The binder covered a largely aromatic surface of the target, formed by helices and neighbouring loops and edged with charged side chains. The target was a DUF4194 domain-containing protein from Pseudomonadota, and the starting design was a 76-residue minibinder.

Target sequence: MESRNKRPLYFISGEDFYFIAYSILLTLELLGGSPRRIKDHRKFAYLIQFLNDARLIDILDRTQAQRRANPVDRELLFSSYTTAELHKREVFKVLFSLRRRGFVSIERTDTAEVLDITLLAAALPEGFFKSDHFDEERLNAANLKRIISRISTLNFDTLLERLYMDRGVRVWAA

Starting binder sequence: MSEEERIVAYYTKEIEETMKEARKVKKAAKENSNSEELKEKAHKLFLKAFKLFVEMLDELDEAEKRLKKKNGGGNN

Predicted complex (target, then binder):
């Protein structure tokens, strides 16, 4: 009965392009609000971890009052952070592949190398996001939004603070 | 039939067949106490259908490039 752990992101295979691609699209749909837009493309590598792993959501939920996770939970959060760091360049490349295919629009900002991403849902098959296949991801997204306000517009550094440092996990970019 | 119409016909058939199986497996998972094995199988079938859809778009893009190159950039 270990079903909630079937898709750890550090086991990404050669088909990971398509997994990352639809995970980006799902992140925009579920966490991008009514505009389906996420400010700062650097968020995706980390949000994908949480969207696809309910154990991470559970840690955030149980640590809201105390802000410090126990050592086992901190190790799981840190592992998700290092996984995101290892794959952030791949996520960036997939974003441009999605833009080229018309799935997203990318808007440059005044800040060097920071891009805002908007879903272009018309390019997807009808009912793509309504599928029962995403029931678990929808639940994870709903819980994440309950714990962290305004994920789509929040500063990137503040997002990392909420996900990791507030729970006692040190990150490189901090 | 144009190359583009042939590509769409091929991939649409493969995508529809894959999605039909994905829905059957998801329904079976619900009927078997939300079996995690069947849920994972359904998820992998969905991923395959999405991969086919992206591959179709890639093939259509490549076919369009071949047409433009053959036509020398079009007529006035």
């Amino acid at each position: 009965m270990e079903s909630r752990n079937k898709r750890p992101l550090y086991f990404i295979s050669g088909e990971d392009f398509y997994f990352i691609a639809y995970s980006i699209l799902l992140t925009l749909e579920l966490l991008g609000g009514s505009p389906r837009r996420i400010k700062d493309h650097r968020k995706f590598a980390y949000l994908i971890q949480f969207l696809n792993d309910a154990r991470l959501i559970d840690i955030l939920d149980r640590t809201q009052a105390q802000r410090r996770a126990n050592p086992v939970d901190r190790e799981l959060l840190f592992s998700s952070y290092t996984t995101a760091e290892l794959h952030k360049r791949e996520v960036f490349k997939v974003l441009f592949s999605l833009r080229r295919r018309g799935f997203v629009s990318i808007e440059r900002t005044d800040t060097a190398e920071v891009l805002d991403i908007t879903l272009l849902a018309a390019a997807l098959p009808e009912g793509f996001f309504k599928s029962d296949h995403f029931d678990e991801e929808r639940l994870n997204a709903a819980n994440l939004k309950r714990i962290i306000s305004r994920i789509s517009t929040l500063n990137f550094d503040t997002l990392l603070e909420r996900l990791y440092m507030d729970r006692g996990v040190r990150v490189w970019a901090a | 039939m144009s190359e583009e119409e042939r590509i769409v016909a091929y991939y649409t058939k493969e995508i529809e067949e894959t999605m039909k199986e994905a829905r059957k497996v998801k329904k079976a998972a619900k009927e078997n106490s939300n079996s995690e094995e069947l849920k994972e199988k359904a998820h992998k079938l969905f991923l395959k259908a999405f991969k086919l859809f992206v591959e179709m778009l890639d093939e259509l893009d490549e076919a369009e490039k071949r047409l433009k190159k053959k036509n020398g950039g079009g007529n006035n």

All structures and effects on binding described here were computed, and none was measured. Initially, binder helix 2 lay across target Y18, Y22, F103, F128 and F134, with salt bridges to target E136 and R101 at either end. Helix 1 reached target D132. Each trial modified the running best, at first the starting design, and was compared with it.

Trial 1 made the change E36->Q in helix 2, where the glutamate grazed target K6. The variant performed about equally in silico and was not kept. The glutamine only brushed target S3, R4 and N5, suggesting a peripheral position, and a new salt bridge from binder K30 to target D135 brought no evident benefit.

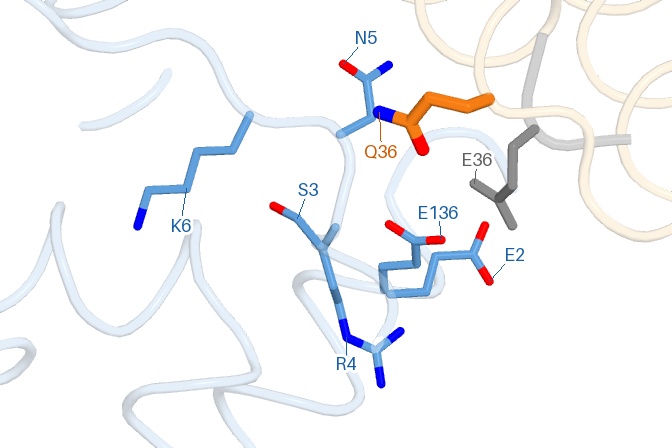
The E36->Q change near target S3 to K6, with the old side chain gray, the new one orange and target residues blue. Dashes in these pictures mark polar contacts in a single prediction; the text follows the consensus of the predictions, so the two can differ.

Trial 2 combined E40->Q/H43->I/K44->R in helix 2. Binder H43 had rested against target Y22 and hydrogen-bonded to it, while E40 skimmed target K6 and K44 had no stable partner. The variant was predicted to bind far more tightly and became the running best. The binder shifted, with I43 against target F134, Q40 just reaching target R7, and R44 just reaching target L9 and E15. Binder A22 gained a backbone hydrogen bond to target H133 and E36 settled against target K6, while F46 lost target F128 and H133. Isoleucine may have suited the nonpolar ring of F134, but its contribution was not isolated.

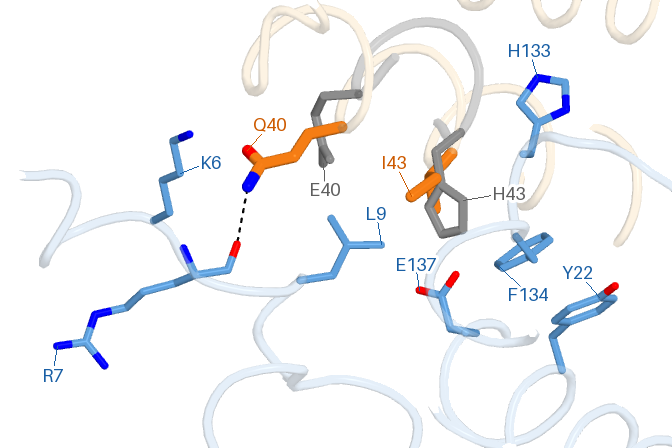
H43->I and E40->Q, with target K6, R7, Y22 and F134.

Trial 3 introduced F50->L in helix 2, where the ring sat among target Y18, A21, Y22 and F128. Predicted binding was much weaker, and the change was dropped. The variant could not be placed reliably on the target. Leucine is hydrophobic but smaller, and probably could not fill this aromatic pocket as the ring had.

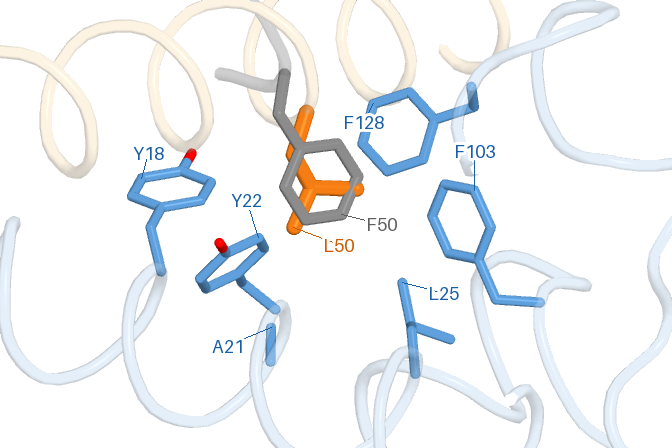
F50->L among target Y18, A21, Y22 and F128.

Trial 4 tested E36->K, replacing a glutamate that now lay against target K6 and near the like-charged target E136. Predicted binding was essentially unchanged, so E36 stayed. The lysine found no lasting contact, and any relief of repulsion may have been offset by losing the packing.

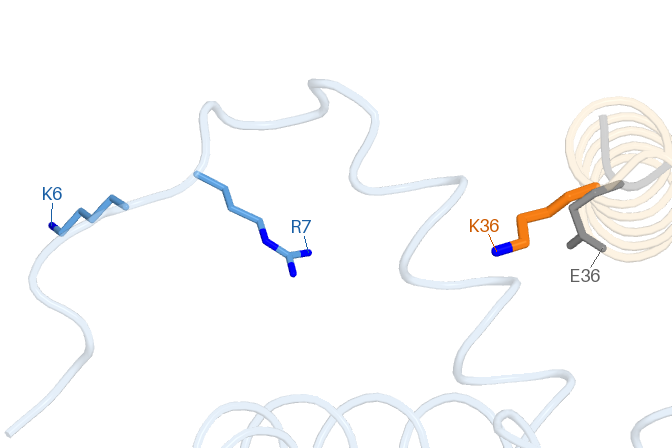
E36->K beside target K6 and R7.

Trial 5 applied K39->R/L47->S/F53->W along helix 2. Binder K39 had formed a salt bridge with target E136, L47 had covered target F19 and Y22, and F53 had met target F103 and P125. The variant roughly matched the running best in silico and was not adopted. In a shifted pose, R39 paired with target D53 and hydrogen-bonded to the backbone of target N52, though close to the positive target R55. Binder S47 touched target Y18 and bonded to the backbone of target F19, while W53 retained only target P125. Helix 1 gained packing through M19 and R23 but lost interactions through A22, K26 and K30, so gains and losses apparently balanced.

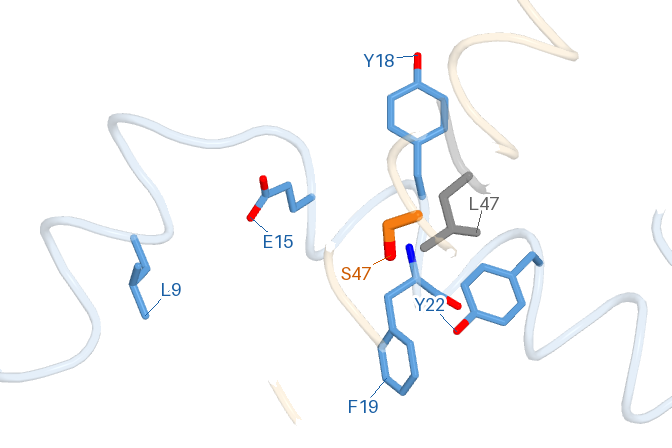
L47->S with target Y18, F19 and Y22.

Trial 6 comprised K30->D/L47->M/V54->E. In helix 1, K30 had formed a salt bridge with target D132; in helix 2, L47 had contacted target F19 and Y22, and V54 target Y18, R101 and F103. The set was expected to hurt greatly and was discarded. No dependable bound arrangement emerged. Aspartate may have repelled D132, and glutamate may have put charge into a mostly nonpolar contact, but the effects could not be separated.

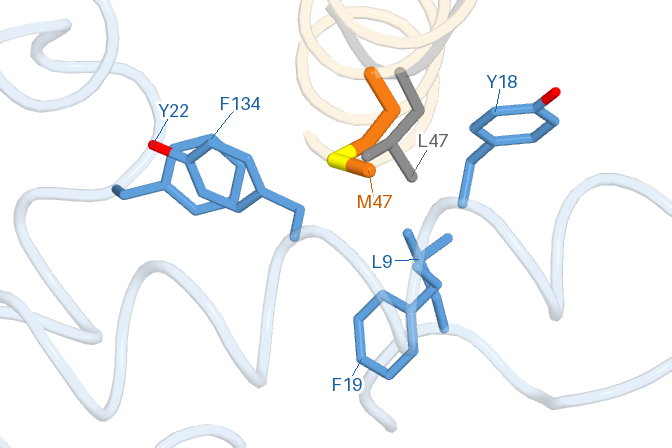
L47->M, laid onto the earlier design's pose, with target Y18, F19 and Y22.

Trial 7 made K26->L in helix 1, where the lysine lay along target D132 and H133. This design was predicted to bind more tightly and was carried forward. Leucine kept both partners, while binder F46 regained target H133 and binder E36 lost its packing with target K6. The lysine had probably contributed mainly through its hydrocarbon stem, a role leucine could fill with less flexibility and no charge to desolvate.

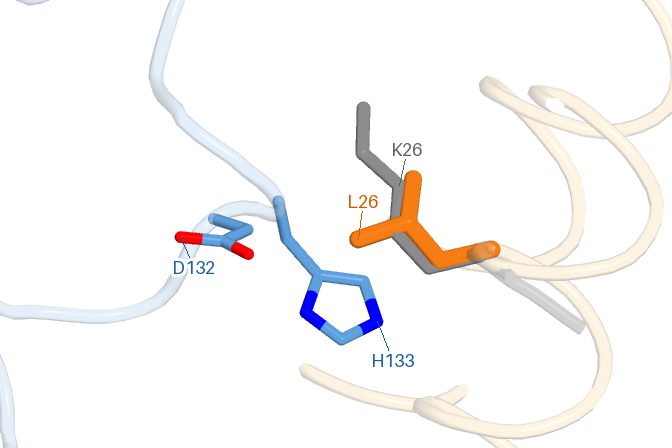
K26->L against target D132 and H133.

Trial 8 examined F53->M, at the ring that contacted target F103 and P125. It underperformed severely in silico, and F53 was retained. The binder's position became uncertain. A flexible methionine plausibly lacked the broad, rigid face that suits packing against phenylalanine and proline rings.

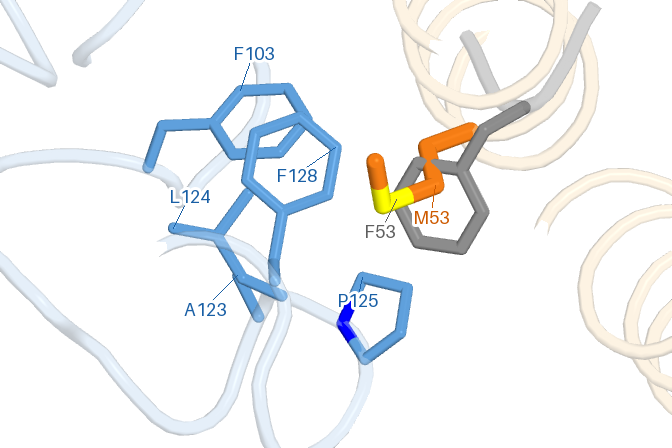
F53->M near target F103, P125 and F128.

Trial 9 introduced K51->F in helix 2, where the lysine leaned on target Y18. The variant was predicted to bind far more weakly and was set aside. With no trustworthy model of the complex, contacts could not explain the loss, although a bulky ring may have crowded the tyrosine.

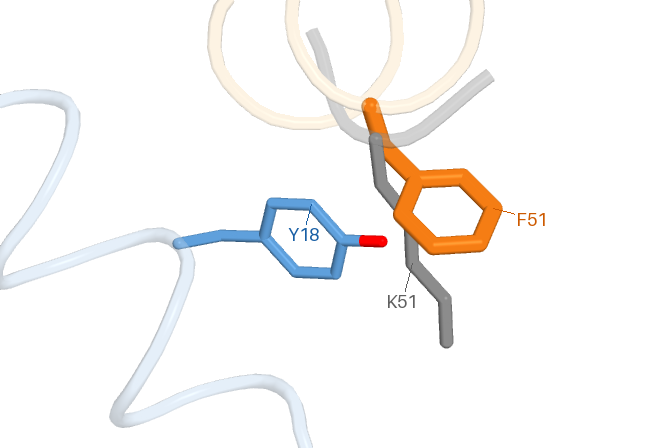
K51->F beside target Y18.

Trial 10 joined E36->R/F46->N/F50->I. In the running best, E36 formed a salt bridge with target R7, F46 nestled among target Y22, S131, H133 and F134, and F50 occupied the pocket of target Y18, A21, Y22 and F128. The combination was expected to hurt substantially and was rejected. It yielded no well-defined pose. Removing both rings likely hollowed out the interface, consistent with trial 3, though no single change could be blamed.

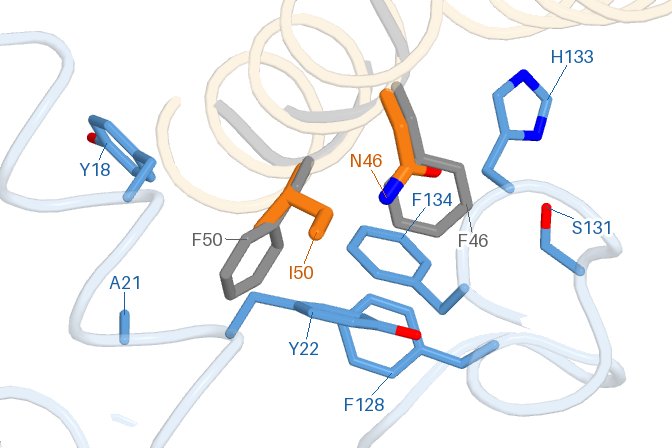
F50->I and F46->N, laid onto the earlier design's pose, with target Y18, Y22, F128 and F134.

Trial 11 tested F46->Y alone, at the ring bordered by target Y22, S131, H133 and F134. Much weaker binding was predicted, so F46 remained. Tyrosine kept all these neighbours and added a hydrogen bond to the backbone of target F128, so the contacts did not account for the result. Burying the hydroxyl may have cost more than the bond returned.

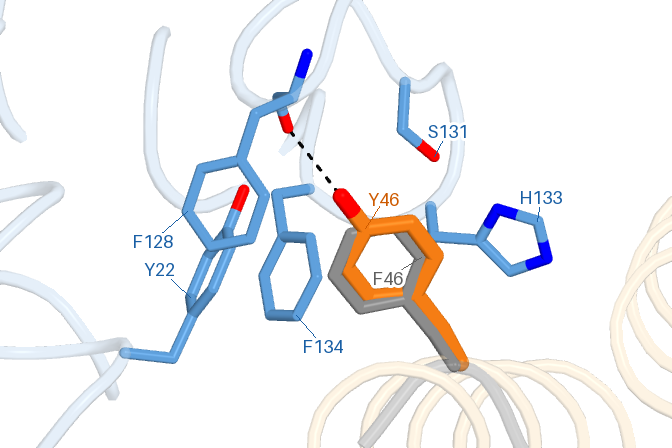
F46->Y among target Y22, F128, S131, H133 and F134.

Trial 12 combined R44->M/F50->V/V54->I. Binder R44 had grazed target Y10, F50 had filled its aromatic pocket, and V54 had met target Y18, R101 and F103. The variant underperformed by a wide margin in silico and was not kept. Its placement was unresolved. Valine probably underfilled the pocket, as inferred for the other smaller residues at position 50, but the accompanying changes may also have mattered.

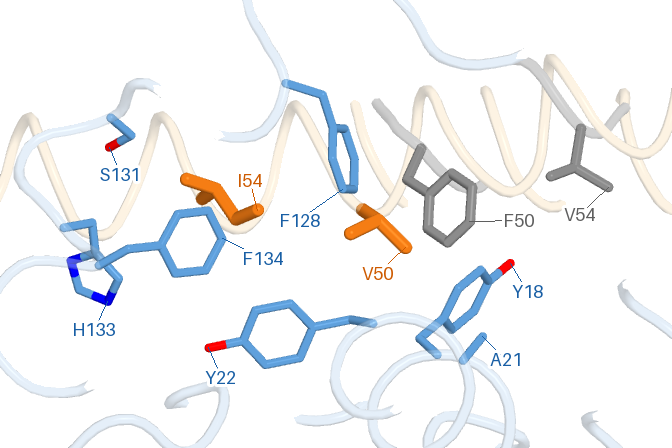
F50->V and V54->I with target Y18, A21, Y22 and F128.

Trial 13 returned to the lysine lying against target Y18, with K51->Y. The change was expected to hurt markedly and was dropped. No reliable complex was obtained. Together with trial 9, this suggested that the site disfavoured aromatic bulk, with or without a hydroxyl, or needed the lysine's charge.

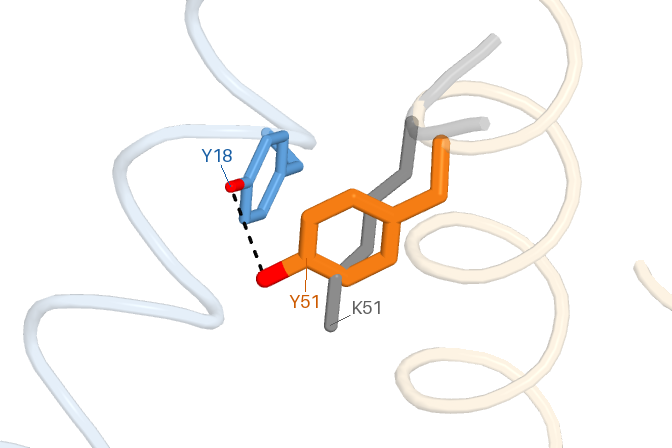
K51->Y beside target Y18.

Trial 14 made I43->F, where the isoleucine contacted target R7 and F134. The variant was predicted to bind much more weakly, and I43 stayed. The ring lay against target F19 and Y22 instead. Binder A22 lost its backbone hydrogen bond to target H133, and F46 exchanged target S131 for F128. The larger side chain may have disturbed the fit against the loop carrying H133.

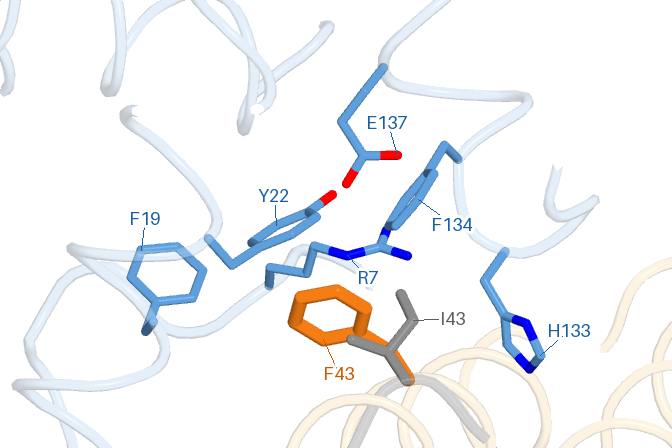
I43->F with target R7, F19, Y22 and F134.

Trial 15 introduced A22->S in helix 1, where alanine touched target H133 and made a backbone hydrogen bond to it. The variant outperformed the running best in silico and replaced it. Serine hydrogen-bonded to H133, and its small polar side chain plausibly suited the histidine without crowding it.

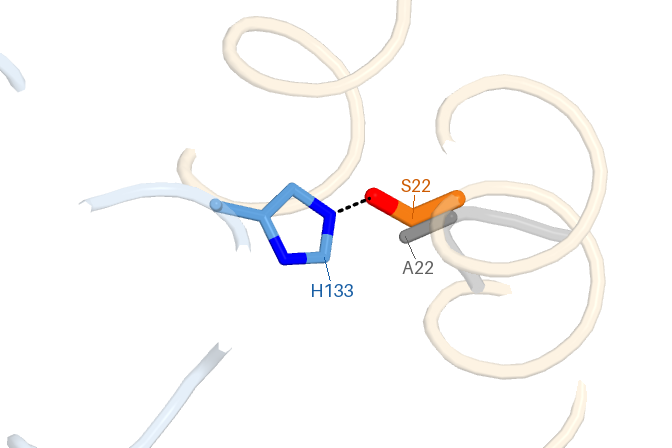
A22->S beside target H133.

Trial 16 applied S22->T/K39->M/R44->Q. Binder S22 had bonded to target H133, K39 had paired with target E136, and R44 had lightly touched target E15. Predicted binding was far weaker, and the running best stood. The variant had no convincing pose. Methionine could not preserve the salt bridge, and threonine's extra methyl may have crowded H133, but neither change was tested alone.

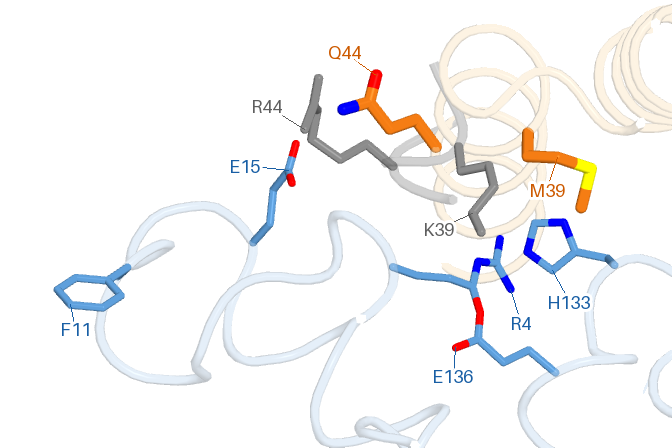
K39->M and R44->Q with target E15, H133 and E136.

The best design overall came from trial 15 and carried A22->S/K26->L/E40->Q/H43->I/K44->R. It was predicted to bind far more tightly than the starting design, with a confidently modelled interface.

Final binder sequence: MSEEERIVAYYTKEIEETMKESRKVLKAAKENSNSEELKQKAIRLFLKAFKLFVEMLDELDEAEKRLKKKNGGGNN

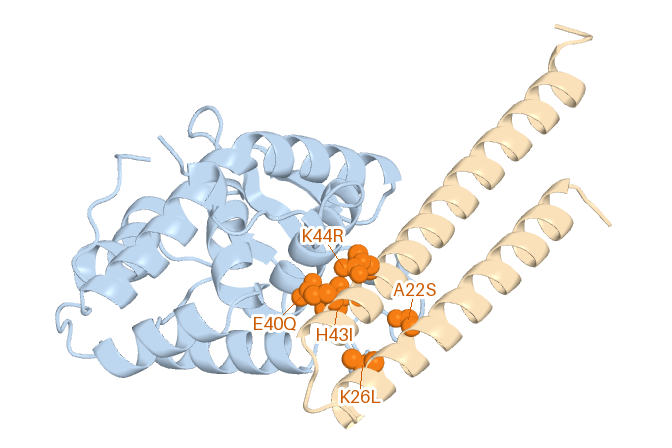
The final complex, with the target pale blue, the binder pale orange and side chains that differ from the start as orange spheres.

The predictions favoured a hydrophobic face on binder helix 2, built around phenylalanines: F46 against target Y22, S131, H133 and F134, F50 among target Y18, A21, Y22, F103 and F128, and F53 against target F103 and P125. Aliphatic binder residues I43, L47, V54 and L57 completed this face, with the flexible K51 alongside target Y18. On helix 1, they favoured serine at 22 and leucine at 26, both facing target H133. The best design also kept salt bridges from binder K30, K39 and D58 to target D132, E136 and R101, respectively, although none was tested individually.

The predictions argued against smaller aliphatic residues at binder position 50, methionine at 53, tyrosine at 46, phenylalanine at 43, and phenylalanine or tyrosine at 51, while altering only the charge at 36 made little difference. On this aromatic surface, they favoured keeping the existing phenylalanines and refining the residues around them over adding new rings.